# Editing a minibinder against a bacterial thioredoxin-like fold domain-containing protein

The target was a bacterial thioredoxin-like fold domain-containing protein.

Target sequence: MTDGIEWLKDAQQARERALKERKTILIDVMKDHCRGCDKLDAVTYPDPEVAAAVTSRFVPLKLNLFRSPRDVIRPLDVIWTPTILFTDRRGTVHYRSINFLPPSLFLTLLDIGEANVDLRWSRTDHAIELLRDAYQRDPEGALAPEVLYHLGIATYLKSHSNTDLYGVWDVLRERFPDSIWTARIP

Starting binder sequence: NIILEEFKRLKDSEYLLDFIIFLAVMFDKFSKSGDGDKDLSKEYKKVLKEAEKYLEKHAKEYNNQ

Structure prediction before any mutation:
């Protein structure tokens, strides 16, 4: 009750709910005696906007790196906690984020994660909407370069146009020349 | 074909989209070069089209479940 999110603990139950509700699964992989995990629980998940977004948009699943069933944990390839995973309803990971994020950046993470699942399954217009809204909401935020990187990909997948891809990535390059996300442009 | 082998290895992983974008950029890059690069451009384009078809075909099945 401390964070207002009703976390599932059973992966099969989460997949069944995700199928029924047509939602992305949000997995928090934590462990005992994990400072970053405690900060998520104390700071990020209690934030009303975060709790509302997680509850309404995702199937929230919390797994323990060492206590959860090995056949559930091993395929996730988690070596650090907290790790936040975004999966489709088949349980396939499409995006992951390692370590604590405060509430405002966690909200942007939710958009990036959901968009990556959307793009894998050709829900491209929805992914673009999420990423555009995320960028417009916080264009100077720490995750803004990553949002632009994925928006470039989403724009390409919609139009199959390198010109459209480069148009978005040029904004990334011009605004954030020192970002790792600019360095990652091939 | 090494590029096709990489697609087959990655197609069901979390890296499929990154690989598709890599192919798209390399196709464009080599299509703007000399004749030797045109052969590479054709190789990248071929695998890119296969990867894009794979993505779209399986998305329809997934979204109808």
């Amino acid at each position: 009750m401390t964070d207002g999110i009703e976390w599932l603990k059973d992966a099969q139950q989460a997949r069944e709910r995700a199928l029924k509700e047509r939602k992305t699964i949000l997995i928090d992989v934590m462990k005992d005696h994990c400072r970053g995990c405690d900060k998520l629980d104390a700071v990020t998940y209690p934030d009303p906007e975060v709790a509302a977004a997680v509850t309404s948009r995702f199937v929230p699943l919390k797994l323990n790196l060492f206590r959860s069933p090995r056949d559930v944990i091993r395929p996730l390839d988690v070596i650090w906690t907290p790790t936040i995973l975004f999966t489709d309803r088949r349980g396939t990971v499409h995006y992951r984020s390692i370590n604590f994020l405060p509430p405002s950046l966690f909200l942007t993470l939710l958009d990036i994660g959901e968009a990556n699942v959307d793009l894998r399954w050709s829900r491209t217009d929805h992914a673009i909407e999420l990423l555009r809204d995320a960028y417009q909401r916080d264009p100077e935020g720490a995750l803004a370069p990553e949002v632009l990187y994925h928006l470039g990909i989403a724009t390409y997948l919609k139009s199959h146009s390198n010109t459209d891809l480069y148009g978005v990535w040029d904004v990334l390059r011009e605004r954030f020349p020192d970002s790792i996300w600019t360095a990652r442009i091939p | 074909n090494i590029i096709l082998e990489e697609f087959k290895r990655l197609k069901d992983s979390e890296y499929l989209l990154d690989f598709i974008i890599f192919l798209a950029v390399m196709f464009d890059k080599f299509s703007k070069s000399g004749d030797g690069d045109k052969d590479l451009s054709k190789e990248y384009k071929k695998v890119l089209k296969e990867a894009e078809k794979y993505l779209e075909k399986h998305a329809k099945e997934y979204n109808n479940q």

All structures and binding effects described here were predicted by computation, not observed in experiments.

## E52->Y, A59->I and Y62->M

The binder edits E52->Y, A59->I and Y62->M were predicted to destabilize the complex greatly, so the starting design was retained. In binder helix 3, Y62 had rested against target D88, R89, R90 and W121 and hydrogen-bonded to R89. Methionine kept only the packing with R89 and W121. Binder Y52 lost a hydrogen bond to target H160, while I59 kept alanine's neighbours. Losing the broad tyrosine ring was a plausible cause, though no edit was isolated.

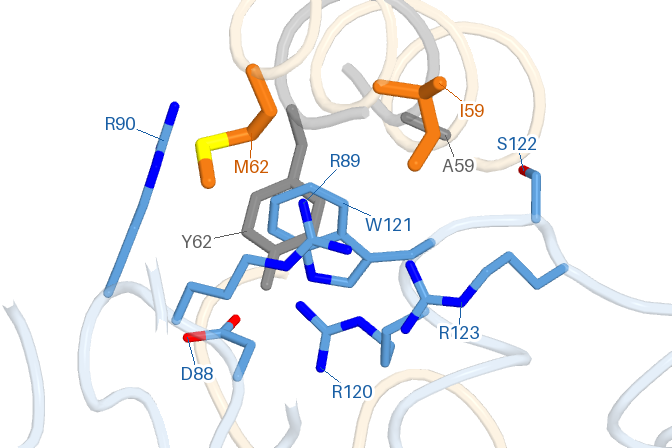
Y62->M and A59->I near target D88, R89, R90 and W121, with old side chains gray, new ones orange and target residues blue. Each close-up shows one of several predicted models, with close polar atoms joined by dashes; a bond that most other predictions lack is treated as absent in the text.

## Y62->V, N63->D and Q65->F

Combining Y62->V, N63->D and Q65->F destabilized the modelled complex, and the edits were dropped. The short valine reached only target W121. Binder N63 had hydrogen-bonded to target R22, W121 and R123, whereas aspartate made no lasting contact. At the binder's tip, F65 traded hydrogen bonds with target R22, R89 and R90 for contact with target L19, apparently a poor exchange beside so many arginines.

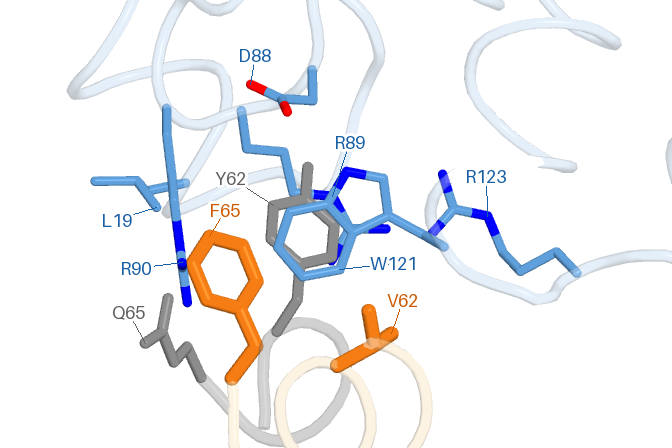
Y62->V and Q65->F with target L19, R89, R90 and W121.

## D18->Y, D28->Y and Y62->E

Severe destabilization was predicted for D18->Y, D28->Y and Y62->E, which were discarded. The binder could not be placed reliably, so its new contacts were unknown. The edits removed both the Y62 ring and binder D28, which had hydrogen-bonded to target Y166 from helix 2. Binder D18 had only grazed target I153.

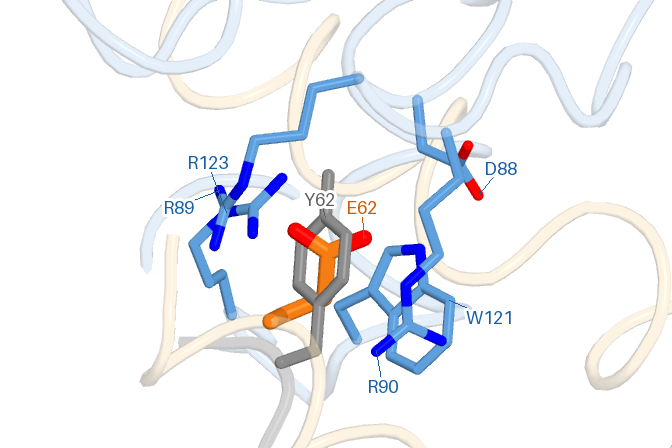
Y62->E, laid onto the earlier design's pose, with target D88, R89, R90 and W121.

## A24->D, Y54->T and H58->K

The design with A24->D, Y54->T and H58->K was also predicted to destabilize the complex markedly and was set aside. In helix 2, binder A24 had lain against target Y156, its backbone bonded to target N162. Aspartate gained a hydrogen bond to Y156 but lost the backbone bond, and binder I21 lost target W169. Since binder positions 54 and 58 had made little contact, a larger, charged residue at 24 may have disturbed the helix's seating.

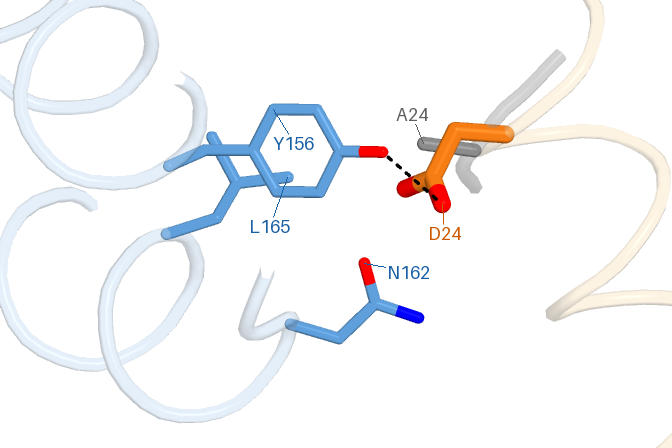
A24->D beside target Y156, N162 and L165.

## E14->P, D18->E and H58->T

Together, E14->P, D18->E and H58->T were predicted to stabilize the complex, and this became the best design so far. Binder H58 had only brushed target W121, whereas threonine hydrogen-bonded to target R120. In the loop before helix 2, proline gave up a salt bridge to target R96, and binder E18 made no persistent contact. The new bond or a stiffer loop might have helped, but their contributions could not be separated.

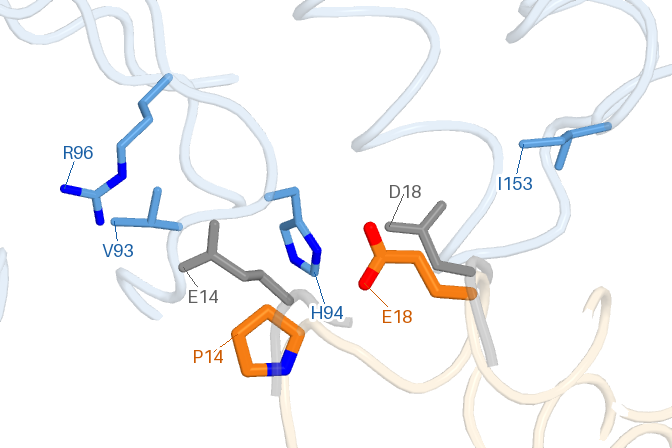
E14->P and D18->E near target V93, H94, R96 and I153.

## L16->E, L55->F and Q65->M

Adding L16->E, L55->F and Q65->M to the best design so far lowered predicted stability, so they were not kept. Binder E16 replaced leucine's packing against target R120 with a salt bridge, and F55 reached beyond R120 to target S122 and L157. However, binder L17 and T58 lost their hold on R120, and M65 could not keep the hydrogen bond to target R90. These losses seemingly outweighed the gains.

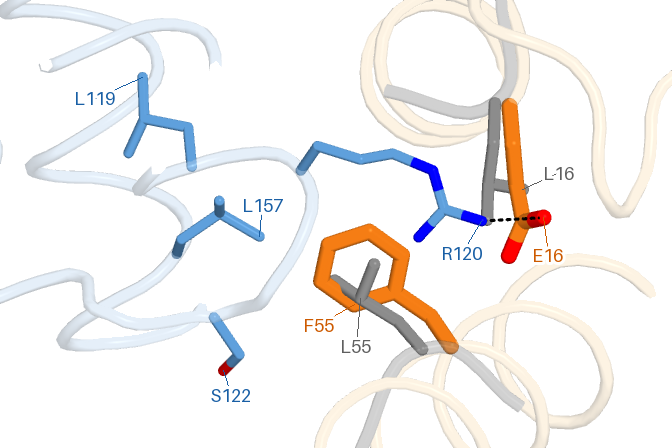
L55->F and L16->E around target L119, R120, S122 and L157.

## I21->F and N64->Y

A large predicted destabilization followed I21->F and N64->Y, and neither was carried forward. Binder I21 had sat against target I153 and Y156. Phenylalanine kept I153 but left Y156 for target W169 and P186. Binder position 64 hardly met the target with either residue, which suggested that the rigid ring at 21 fitted this hydrophobic patch poorly.

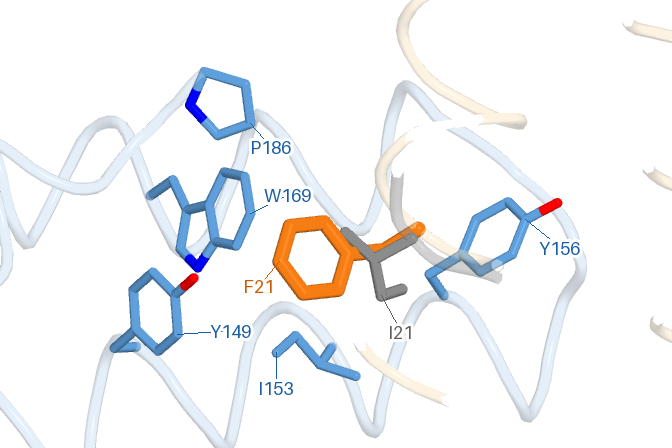
I21->F among target I153, Y156, W169 and P186.

## T58->L and A59->H

T58->L with A59->H sharply destabilized the modelled complex and was rejected. Leucine touched target W121 but lacked the hydroxyl for bonding to target R120. Histidine moved from alanine's place against target W121 and S122 toward S122 and R123. Binder L16 and L17 also lost R120, so the added bulk may have shifted the binder.

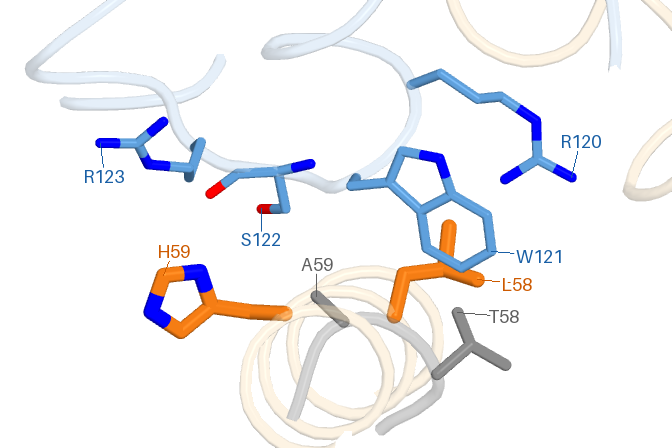
A59->H and T58->L beside target R120, W121, S122 and R123.

## D28->N, E52->V and Q65->A

The edits D28->N, E52->V and Q65->A were predicted to destabilize the complex, leaving the best design so far unchanged. Binder N28 stayed against target N162 but lost Y166, perhaps because an amide accepts a hydrogen bond less strongly than a carboxylate. Binder V52 gave up hydrogen bonds to target Y156 and H160, and A65 the bond to target R90.

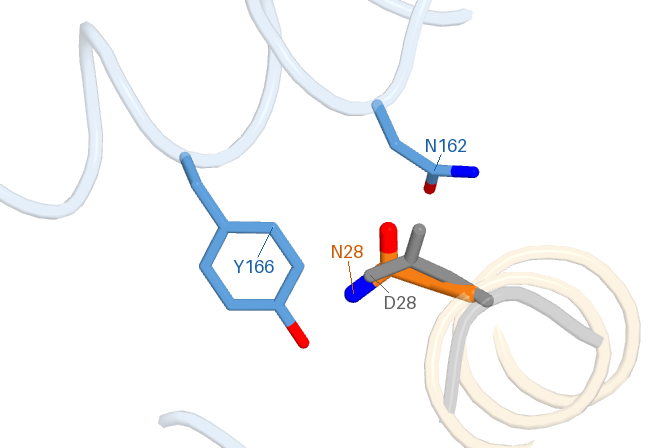
D28->N with target N162 and Y166.

## V25->K and N63->D

Predicted stability fell with V25->K and N63->D, so both were dropped. Lysine kept valine's contact with target P186 and added a hydrogen bond to its backbone. Binder D63 now formed a salt bridge with target R123, but lost asparagine's bond to the backbone of target W121, possibly because aspartate has no side-chain donor. Binder D28 also lost its packing against target Y166.

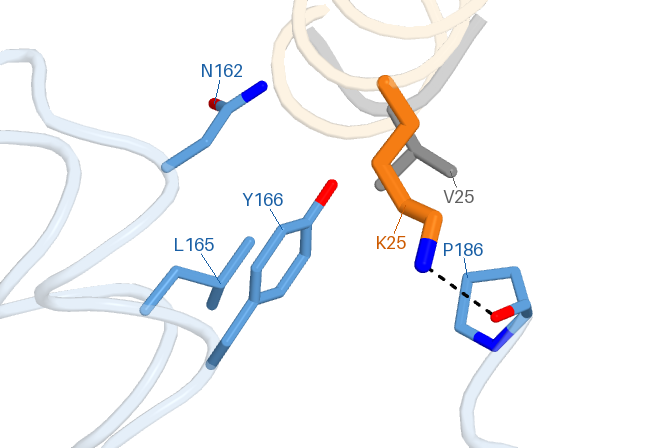
V25->K near target N162, Y166 and P186.

## E52->I and E56->L

E52->I and E56->L left predicted stability essentially unchanged and were not adopted. Isoleucine still lay against target H160 without glutamate's hydrogen bonds to it and target Y156, while binder position 56 remained marginal. Those bonds thus appeared dispensable and were unlikely to explain the earlier losses involving position 52.

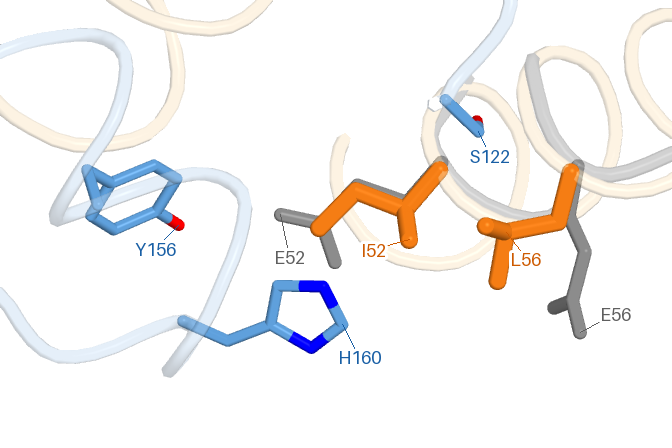
E52->I and E56->L near target S122, Y156 and H160.

## L48->A and Y62->H

With L48->A and Y62->H, the complex was predicted to be destabilized, and the edits were discarded. Histidine kept tyrosine's packing partners but lost the side-chain hydrogen bond to the backbone of target R89. Alanine removed only a glancing contact with target Y156. Tyrosine's reach and hydroxyl therefore probably mattered, though the edits were not separated.

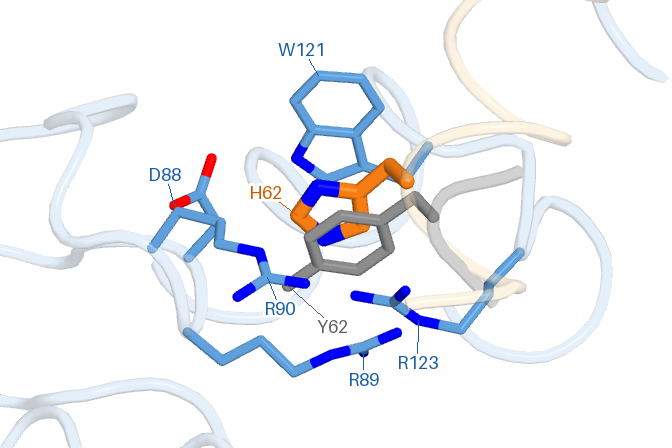
Y62->H among target D88, R89, R90 and W121.

## L17->Q and Q65->Y

No appreciable change in stability was predicted for L17->Q and Q65->Y, which were not kept. Binder Q17 preserved leucine's contacts with target L119 and R120, reached L157 and bonded to the backbone of N116. Binder Y65 lost the hydrogen bond to target R90. Either the effects cancelled or both positions were tolerant.

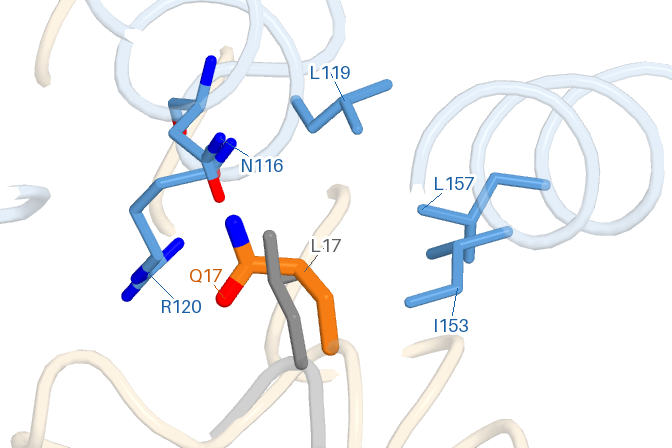
L17->Q with target N116, L119, R120 and L157.

## P14->E, L16->F and T58->Q

The predicted effect of P14->E, L16->F and T58->Q was roughly neutral, and the best design so far stood. Binder E14 restored the salt bridge to target R96, F16 kept leucine's contact with target R120, and Q58 lost threonine's bond to R120. Neither P14 nor T58 therefore looked indispensable. Binder E18, still present, now engaged target Y149 and R184.

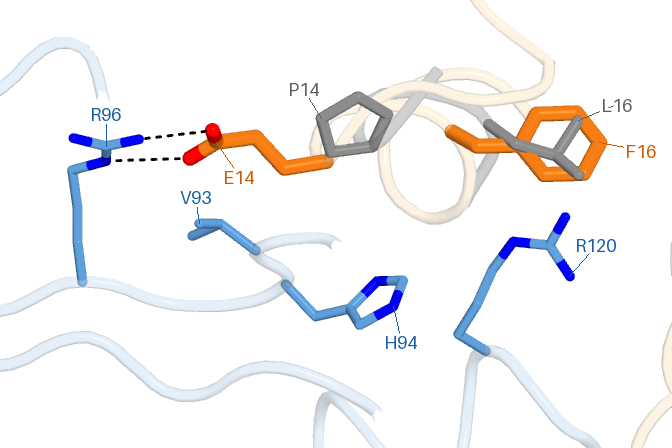
P14->E and L16->F near target V93, H94, R96 and R120.

## L17->P and I21->V

L17->P and I21->V were predicted to stabilize the complex and were carried forward. Proline, near the start of helix 2 where its ring is readily accommodated, kept leucine's contacts with target L119 and R120. Valine retained target I153 and Y156 and added L165 and W169. Binder K11, P14 and E18 gained contacts with target R120, H94 and Y149, respectively. The smaller side chains may have let the helix settle closer, although neither was tested alone.

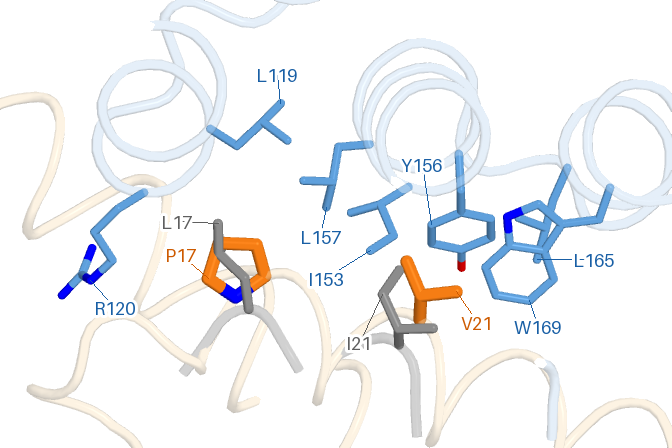
I21->V and L17->P with target L119, R120, I153, Y156, L165 and W169.

## What the target wants from a binder

The best design overall carried E14->P, L17->P, D18->E, I21->V and H58->T. Relative to the start, it was predicted to stabilize the complex greatly, with a confidently modelled interface.

Final binder sequence: NIILEEFKRLKDSPYLPEFIVFLAVMFDKFSKSGDGDKDLSKEYKKVLKEAEKYLEKTAKEYNNQ

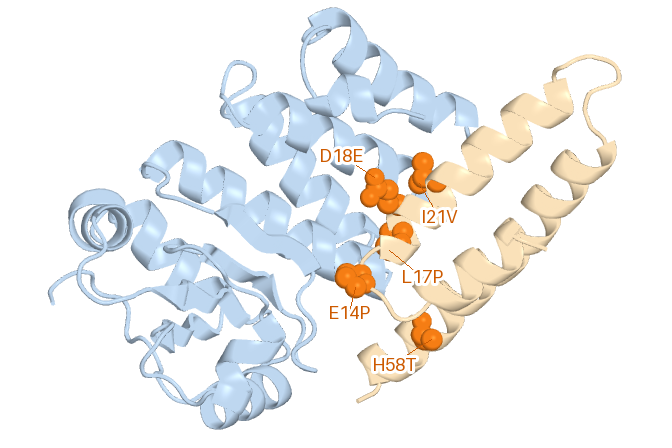
The final complex, with the target pale blue, the binder pale orange and side chains that differ from the start as orange spheres.

Because edits came in groups, preferences at single positions remained inferences. Along binder helix 2, the predictions favored compact nonpolar residues: P17 against target L119 and R120, V21 among target I153, Y156, L165 and W169, A24 against target Y156, and V25 against target P186. Acidic residues flanked this patch, with binder E18 meeting target Y149 and R184, and binder D28 meeting target Y166.

In helix 3, the predictions favored a small A59 beside target W121 and S122, Y62 spanning target D88 to R90 and W121, and N63 bonding to target R22, W121 and R123. Binder L16, L55 and T58 surrounded target R120, while binder positions 14, 52, 56 and 65 appeared more tolerant.

The predictions argued against an aromatic ring at binder position 21, bulk at 59, charge at 24, 25 or 63, and replacing D28 or Y62. A new salt bridge or hydrogen bond was not in itself enough to raise predicted stability.